Biochemist: How does this starting design, a 74-residue minibinder, sit on its target, a DUF4237 domain-containing protein from Nakamurella antarctica?

Target: MFMFRKTKTSSSQFDRLGEDTGRFFYPKGEQLRMRSLPPDAASRPYRTYESTDAPLPEGYSLAQSVIAPWFAQPGGGTQFMVIGPEGYEAQILDLIDAGYLRHV

Starting design: SIKFKKNFKTKEEKIAFFIELAKRLKKLLESLPESEKRKKRIVEEILDIIEHTPNHKNIKELEKEVEKKLKELD

The predicted pose of the binder on its target:
């Protein structure tokens, strides 16, 4: 598993179908079928983000994985998951509040 | 109450279960009054997990989280 770290010279952009209170997000523009999302996921609010020069908050990390086939979709895309301290339900909002991510 | 099923005969059966679970949870979310903020948040959290198809090495941990949150709705 590769832990994503903020680069110093450029921002990465991300998106998701859902509110900032979730923990999963994707490279911006990744096809829905590559995300293995259920049929009605497209009805969720669309959110976009970019990384900043700020570090991840203490105790936080990002898990990066290749998406498995699921919901009769092929997968194969990249997924990021926010991980916080043990027992903590980490959210994308935590990264926004810390300044690591911002809405775009 | 809604119970999380853990034993599936096929992958298709598991997919059908999660699709149906998501539908039931969306109906529940629509029926909850604005005063039920805690329950609405729990339902939204479950939907986020199951709709974003976890594919991490810790998939079992995410399924346990869904089961725990479903019990909290009771």
């Amino acid at each position: 598993m590769f832990m994503f770290r903020k680069t110093k010279t450029s921002s990465s952009q991300f998106d998701r179908l859902g509110e900032d209170t979730g923990r999963f997000f994707y490279p911006k523009g990744e096809q829905l079928r590559m995300r293995s999302l259920p049929p009605d996921a497209a009805s969720r609010p669309y959110r976009t983000y970019e990384s900043t020069d700020a570090p991840l908050p203490e105790g936080y990390s990002l898990a990066q994985s290749v998406i498995a086939p699921w919901f009769a979709q092929p997968g194969g895309g990249t997924q990021f998951m926010v991980i916080g301290p043990e027992g903590y339900e980490a959210q994308i909002l935590d990264l926004i509040d810390a300044g690591y991510l911002r809405h775009v | 109450s809604i119970k999380f099923k853990k034993n599936f005969k096929t992958k298709e059966e598991k997919i059908a279960f999660f699709i149906e679970l998501a539908k039931r949870l969306k109906k529940l979310l629509e029926s909850l009054p604005e005063s039920e903020k805690r329950k609405k948040r729990i339902v939204e959290e479950i939907l986020d997990i199951i709709e974003h198809t976890p594919n991490h090495k810790n998939i079992k941990e995410l399924e346990k989280e869904v089961e725990k949150k479903l019990k909290e709705l009771d």

Structural biologist: Every structure and binding outcome here is predicted, and none is measured. The binder's first helix lays Ile15 and Phe18 against the target's Trp70 and Phe71. On its second helix, Asp48 forms a salt bridge with target Arg16, while His52 rests against target Phe24, Tyr26 and Leu37. The following loop and third helix add further contacts. This is our initial working design, and each trial is compared with the working design of the moment.

Biochemist: What is the predicted binding consequence of D48E?

Structural biologist: None, so Asp48 stays. Glutamate keeps the salt bridge to target Arg16 and the hydrogen bond to the Arg23 backbone. It also reaches target Gly22 and Phe24, without evident benefit.

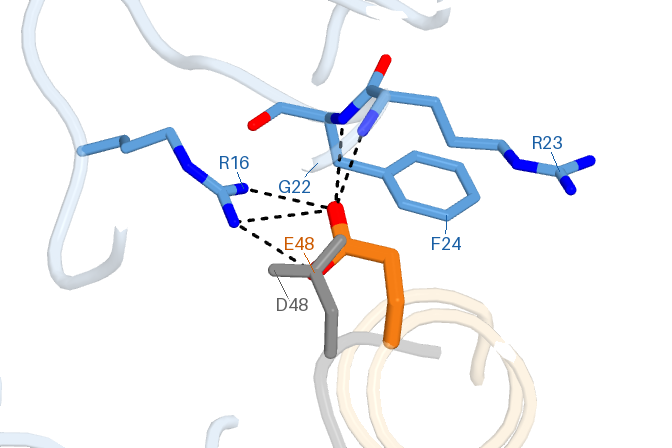
D48E, with the old side chain gray, the new one orange, and target Arg16, Gly22, Arg23 and Phe24 blue. Only one of the repeated predictions is pictured each time, with dashes for its possible hydrogen bonds; the description keeps to bonds found in a majority of the models.

Biochemist: Does H56L hurt or help binding?

Structural biologist: Neither, by prediction, and it is not kept. His56, in the binder's loop, leans on target Met81, whereas leucine finds no lasting partner. That contact seems dispensable.

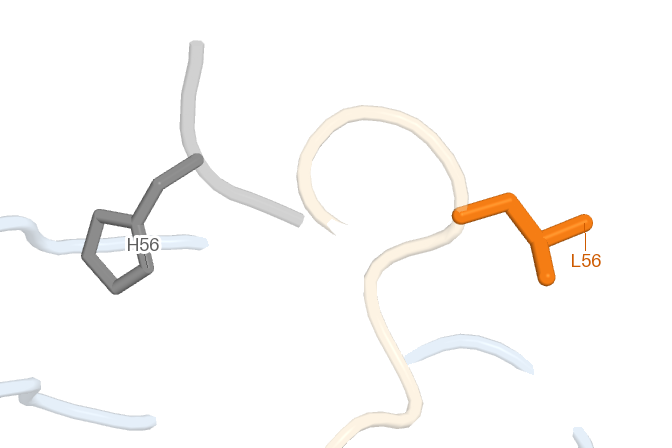
H56L, with the old binder laid onto the new pose and no target residue close enough to draw.

Biochemist: Does K14M+H56Y strengthen or weaken the complex?

Structural biologist: It is predicted to weaken it. Binder Lys14 and His56 lie against target Trp70 and Met81 respectively, but the variant cannot be placed reliably. Neither mutation can be blamed alone, and both are dropped.

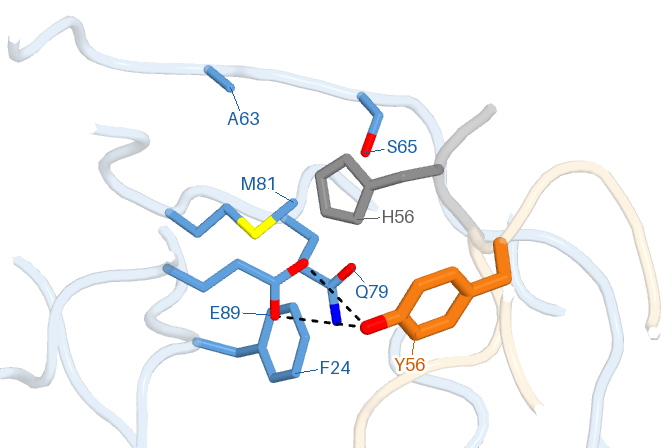
H56Y near target Phe24, Ser65, Gln79 and Met81.

Biochemist: Is binding lost with H52G+P54G?

Structural biologist: No, predicted binding improves, and this becomes the working design. At the second helix's end, Gly52 gives up histidine's hydrogen bonds to target Arg16 and Tyr26, while loop residue 54 only grazes the target before and after. However, binder Glu51 now pairs with target Arg16, and binder Ile50 meets target Phe71. Less bulk and a freer backbone may let these neighbours settle in, though neither mutation can take sole credit.

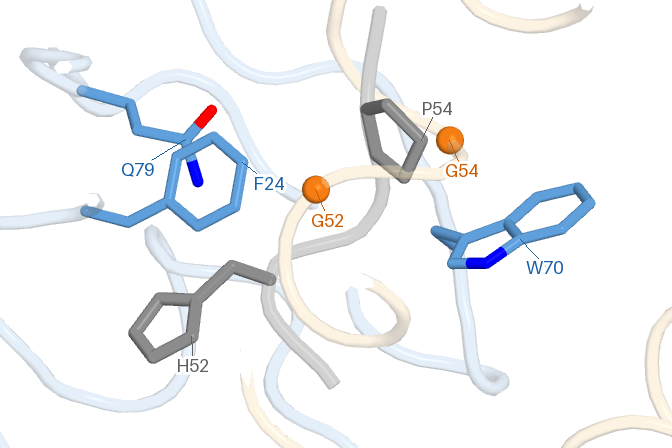
H52G+P54G near target Phe24, Trp70 and Gln79, with the old binder laid onto the new pose.

Biochemist: How does D48Q change affinity?

Structural biologist: It probably lowers it, going by the prediction, so Asp48 remains. Glutamine hydrogen-bonds to target Arg16 but loses the salt bridge and the contacts with Gly22 and the Arg23 backbone. Since the similarly sized glutamate is tolerated, charge seems to matter more than length.

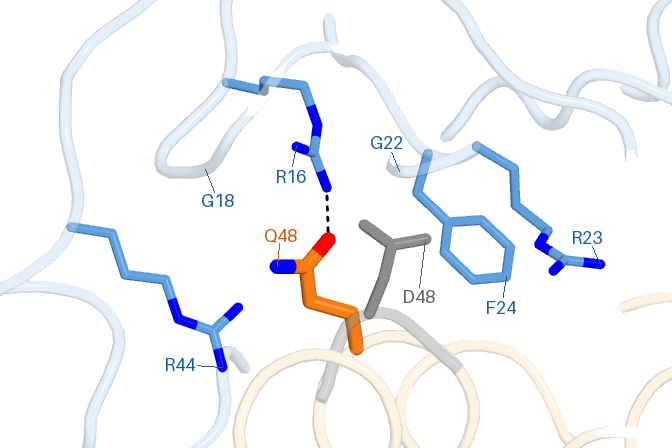
D48Q near target Arg16, Gly22, Arg23 and Phe24.

Biochemist: Should K26N count as a gain-of-binding variant?

Structural biologist: Yes, it gains predicted binding and is carried forward. Lys26, on the first helix, rests on target Asp40, while asparagine merely brushes Asp40 and Arg44. The benefit may lie elsewhere: binder Ile15, Ala22 and Glu44 gain contacts with target Phe71, Pro38 and Thr21 respectively, although salt bridges to target Arg16 and Arg44 disappear.

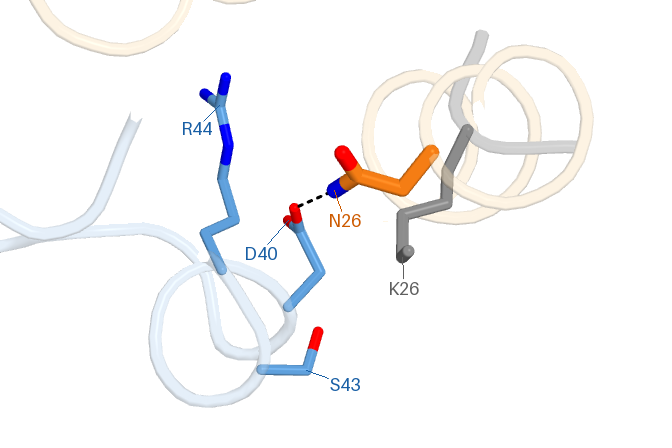
K26N beside target Asp40, Ser43 and Arg44.

Biochemist: What verdict describes the predicted effect of G54P+N55P?

Structural biologist: Decline, so both are discarded. The prolines touch target Ala68, Pro69 and Trp70, but binder Asn55's hydrogen bonds to target Ser65 and the Val66 and Ala68 backbones vanish. Proline restricts the backbone and cannot donate hydrogen bonds, which may suit this loop poorly, though the two effects cannot be separated.

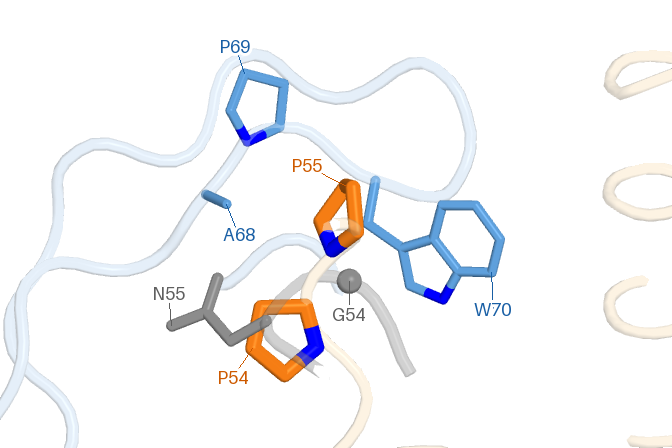
G54P+N55P near target Ala68, Pro69 and Trp70, with the old binder laid onto the new pose.

Biochemist: Does A22S help or hurt?

Structural biologist: It helps predicted binding and joins the working design. On the first helix, serine keeps alanine's contact with target Pro38 and adds hydrogen bonds to Asp40 and Arg44. A hydroxyl plausibly satisfies these charged neighbours with little added bulk.

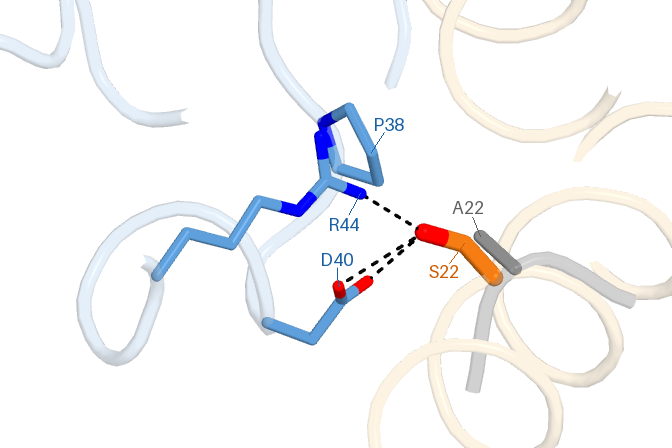
A22S beside target Pro38, Asp40 and Arg44.

Biochemist: Is the complex stronger or weaker with R41Q?

Structural biologist: Far weaker, as modelled, so binder Arg41 stays. This second-helix residue makes no persistent contact with the target, yet the variant has no dependable placement. The contacts do not explain it.

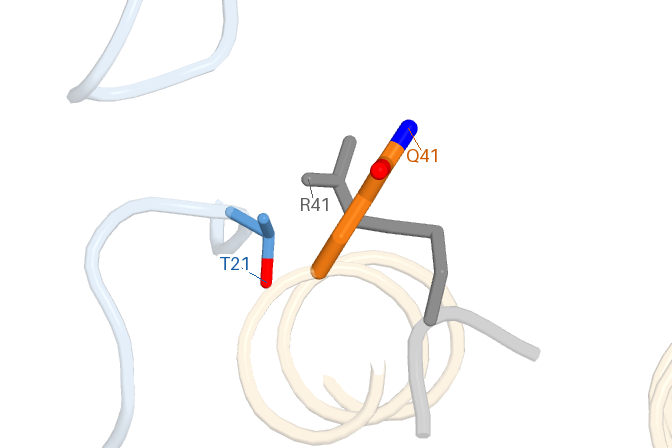
R41Q near target Thr21, with the variant laid onto the earlier design's pose.

Biochemist: Is binding lost with N26H?

Structural biologist: No, it is predicted to be preserved, and Asn26 remains. Histidine trades asparagine's current hydrogen bond to target Ser43 for packing against Asp40 and Arg44. Target Arg44 also gains a salt bridge with binder Glu44 but loses its bond to binder Ser22, so the changes may cancel.

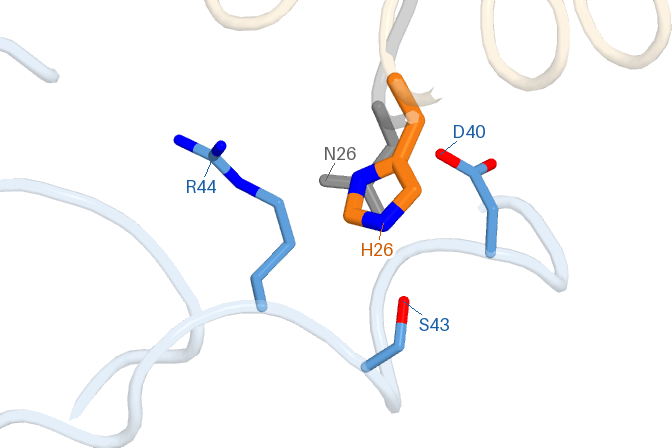
N26H beside target Asp40, Ser43 and Arg44.

Biochemist: What does E44P do to affinity?

Structural biologist: It is expected to lower it and is not kept. Binder Glu44 hydrogen-bonds to target Thr21, despite sitting near the like-charged Glu19. Proline loses that bond and may also distort the second helix.

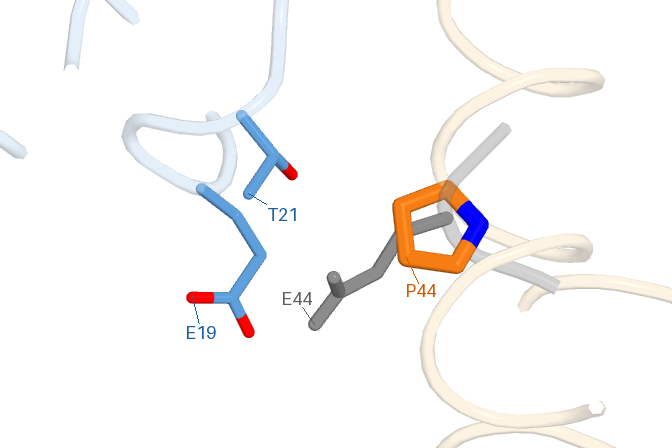
E44P beside target Glu19 and Thr21.

Biochemist: Is E51W a gain-of-binding variant?

Structural biologist: No, predicted binding falls sharply, and Glu51 stays. The glutamate forms a salt bridge with target Arg16 and a hydrogen bond with Tyr26. Tryptophan makes neither, lying instead against a patch that includes target Leu37, Pro38 and Phe71. The binder shifts, and its Ile19 and Ser22 lose contacts. Bulk seems a poor substitute for those polar bonds.

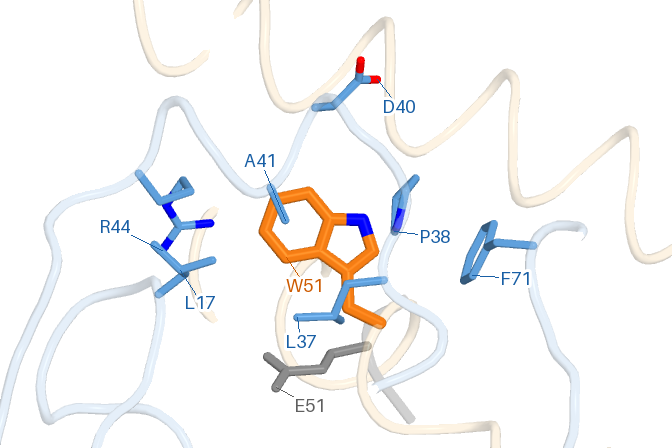
E51W among target Leu37, Pro38, Asp40, Arg44 and Phe71.

Biochemist: What is predicted for N55T?

Structural biologist: Improvement, and it is carried forward. By now the loop's Asn55 has no stable partner, whereas threonine nestles against target Ser65, Ile67 and Gln79 and hydrogen-bonds to Gln79. Binder Gly54 also gains a backbone hydrogen bond with target Ala68. A methyl and a hydroxyl seem well matched to this partly polar patch.

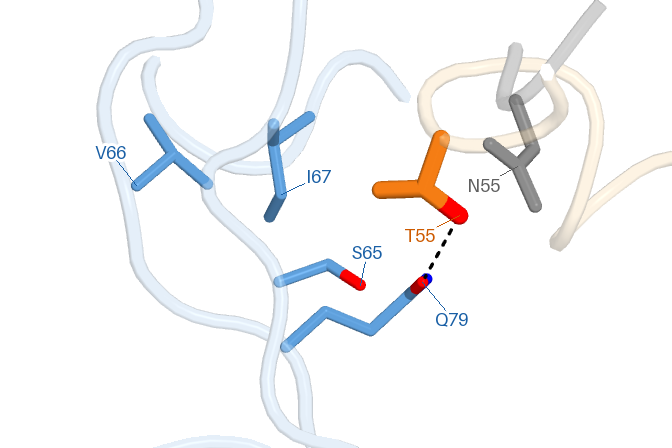
N55T beside target Ser65, Val66, Ile67 and Gln79.

Biochemist: Does E51L hurt or help?

Structural biologist: It hurts predicted binding greatly and is rejected. Leucine keeps the contact with target Leu37 but loses Arg16, Phe24 and Tyr26. Binder Asp48 picks up a salt bridge to target Arg16 without rescuing the design. Together with the tryptophan result, this suggests the carboxylate is needed at position 51 itself.

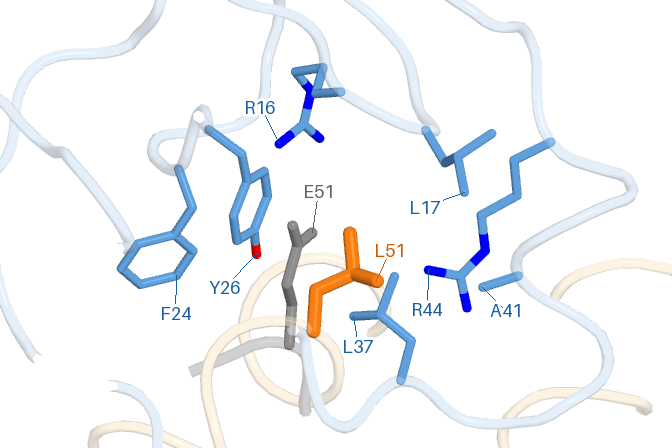
E51L among target Arg16, Phe24, Tyr26 and Leu37.

Biochemist: Does D48T strengthen or weaken the complex?

Structural biologist: It weakens the modelled complex, so Asp48 is retained. The aspartate now bonds to both the side chain and backbone of target Arg23. Threonine still touches Arg23 and Phe24 but makes neither bond. As with glutamine, losing the charge is a likely cause.

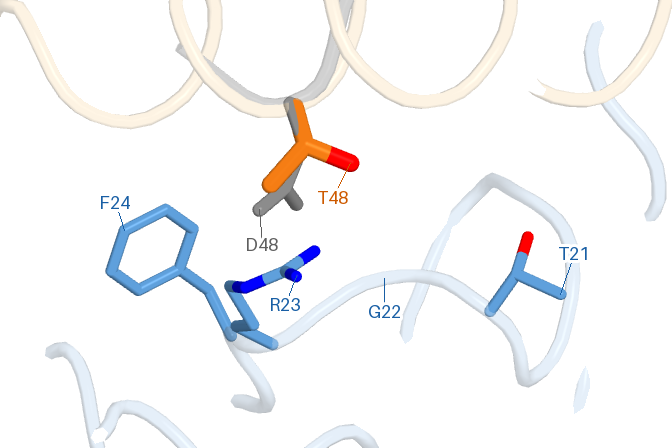
D48T beside target Thr21, Gly22, Arg23 and Phe24.

Biochemist: Is binding lost with T55K?

Structural biologist: Yes, predicted binding declines, and Thr55 stays. Lysine still lies against target Ile67 and Gln79, but loses the Ser65 contact and the hydrogen bond to Gln79. Binder Gly54's backbone bond goes too, so a long, charged side chain may unseat the loop.

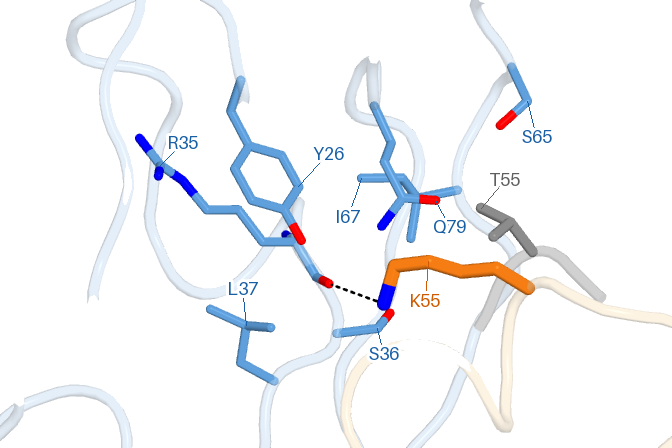
T55K near target Tyr26, Ser65, Ile67 and Gln79.

Biochemist: How does T53M change affinity?

Structural biologist: It probably raises it, by prediction, and enters the working design. At the second helix's end, methionine loses threonine's hydrogen bond to target Trp70 but stays against the ring, which binder Lys14 now touches too. A flexible, nonpolar side chain may fit that aromatic surface better.

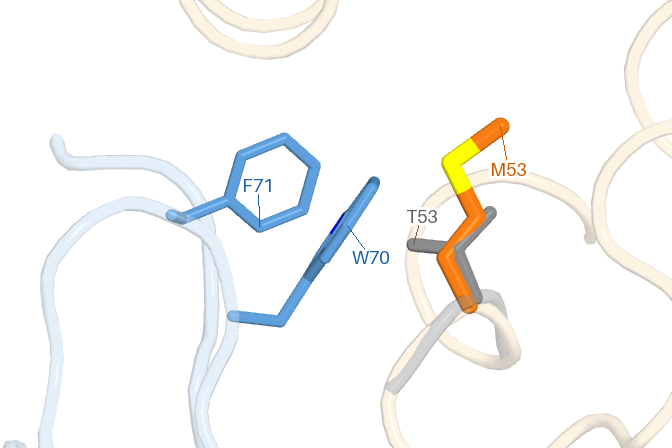
T53M beside target Trp70 and Phe71.

Biochemist: Should I49A be considered a gain-of-binding variant?

Structural biologist: No, it loses predicted binding and is dropped. Both side chains only skim target Arg23, so direct contacts offer no explanation. Binder Asn26 switches its hydrogen bond from target Asp40 to Ser43. Isoleucine might support the second helix within the binder, but that is conjecture.

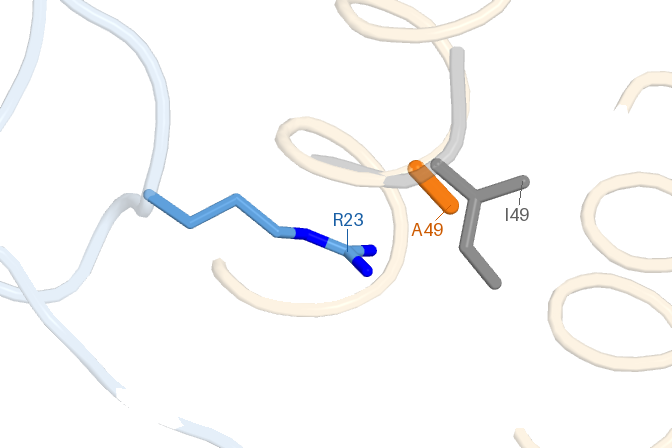
I49A beside target Arg23.

Biochemist: Which design comes out best overall?

Structural biologist: The one carrying A22S+K26N+H52G+T53M+P54G+N55T. It is predicted to bind far better than the start, with a confidently modelled interface.

Final design: SIKFKKNFKTKEEKIAFFIELSKRLNKLLESLPESEKRKKRIVEEILDIIEGMGTHKNIKELEKEVEKKLKELD

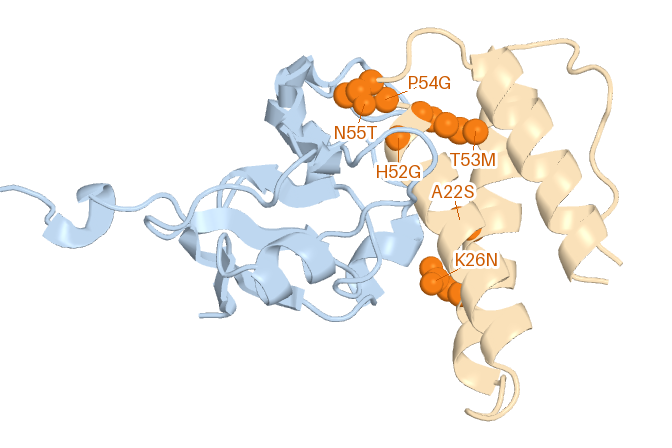
The whole final complex, with the target pale blue, the binder pale orange and side chains that differ from the start as orange spheres.

Biochemist: What does this target want from a binder?

Structural biologist: The predictions favor two acidic residues on the binder's second helix: Glu51 facing target Arg16 and Tyr26, and Asp48 facing target Arg23. Glutamate also serves at 48 in the starting design. Around target Trp70 and Phe71 they favor nonpolar cover, supplied by binder Ile15, Phe18, Ile19, Ile50 and Met53.

Small hydroxyl side chains suit the more polar patches, with binder Ser22 beside target Asp40 and Arg44, and binder Thr55 beside target Gln79. Binder position 26 does better with asparagine than lysine, and accepts histidine. Glycines at 52 and 54 are favored as a pair.

The predictions argue against hydrophobic replacements for binder Glu51, neutral residues at 48, lysine at 55, proline at 44, and the pairs G54P+N55P and K14M+H56Y. They also favor keeping binder Arg41 and Ile49, since a residue with little target contact can still be costly to change.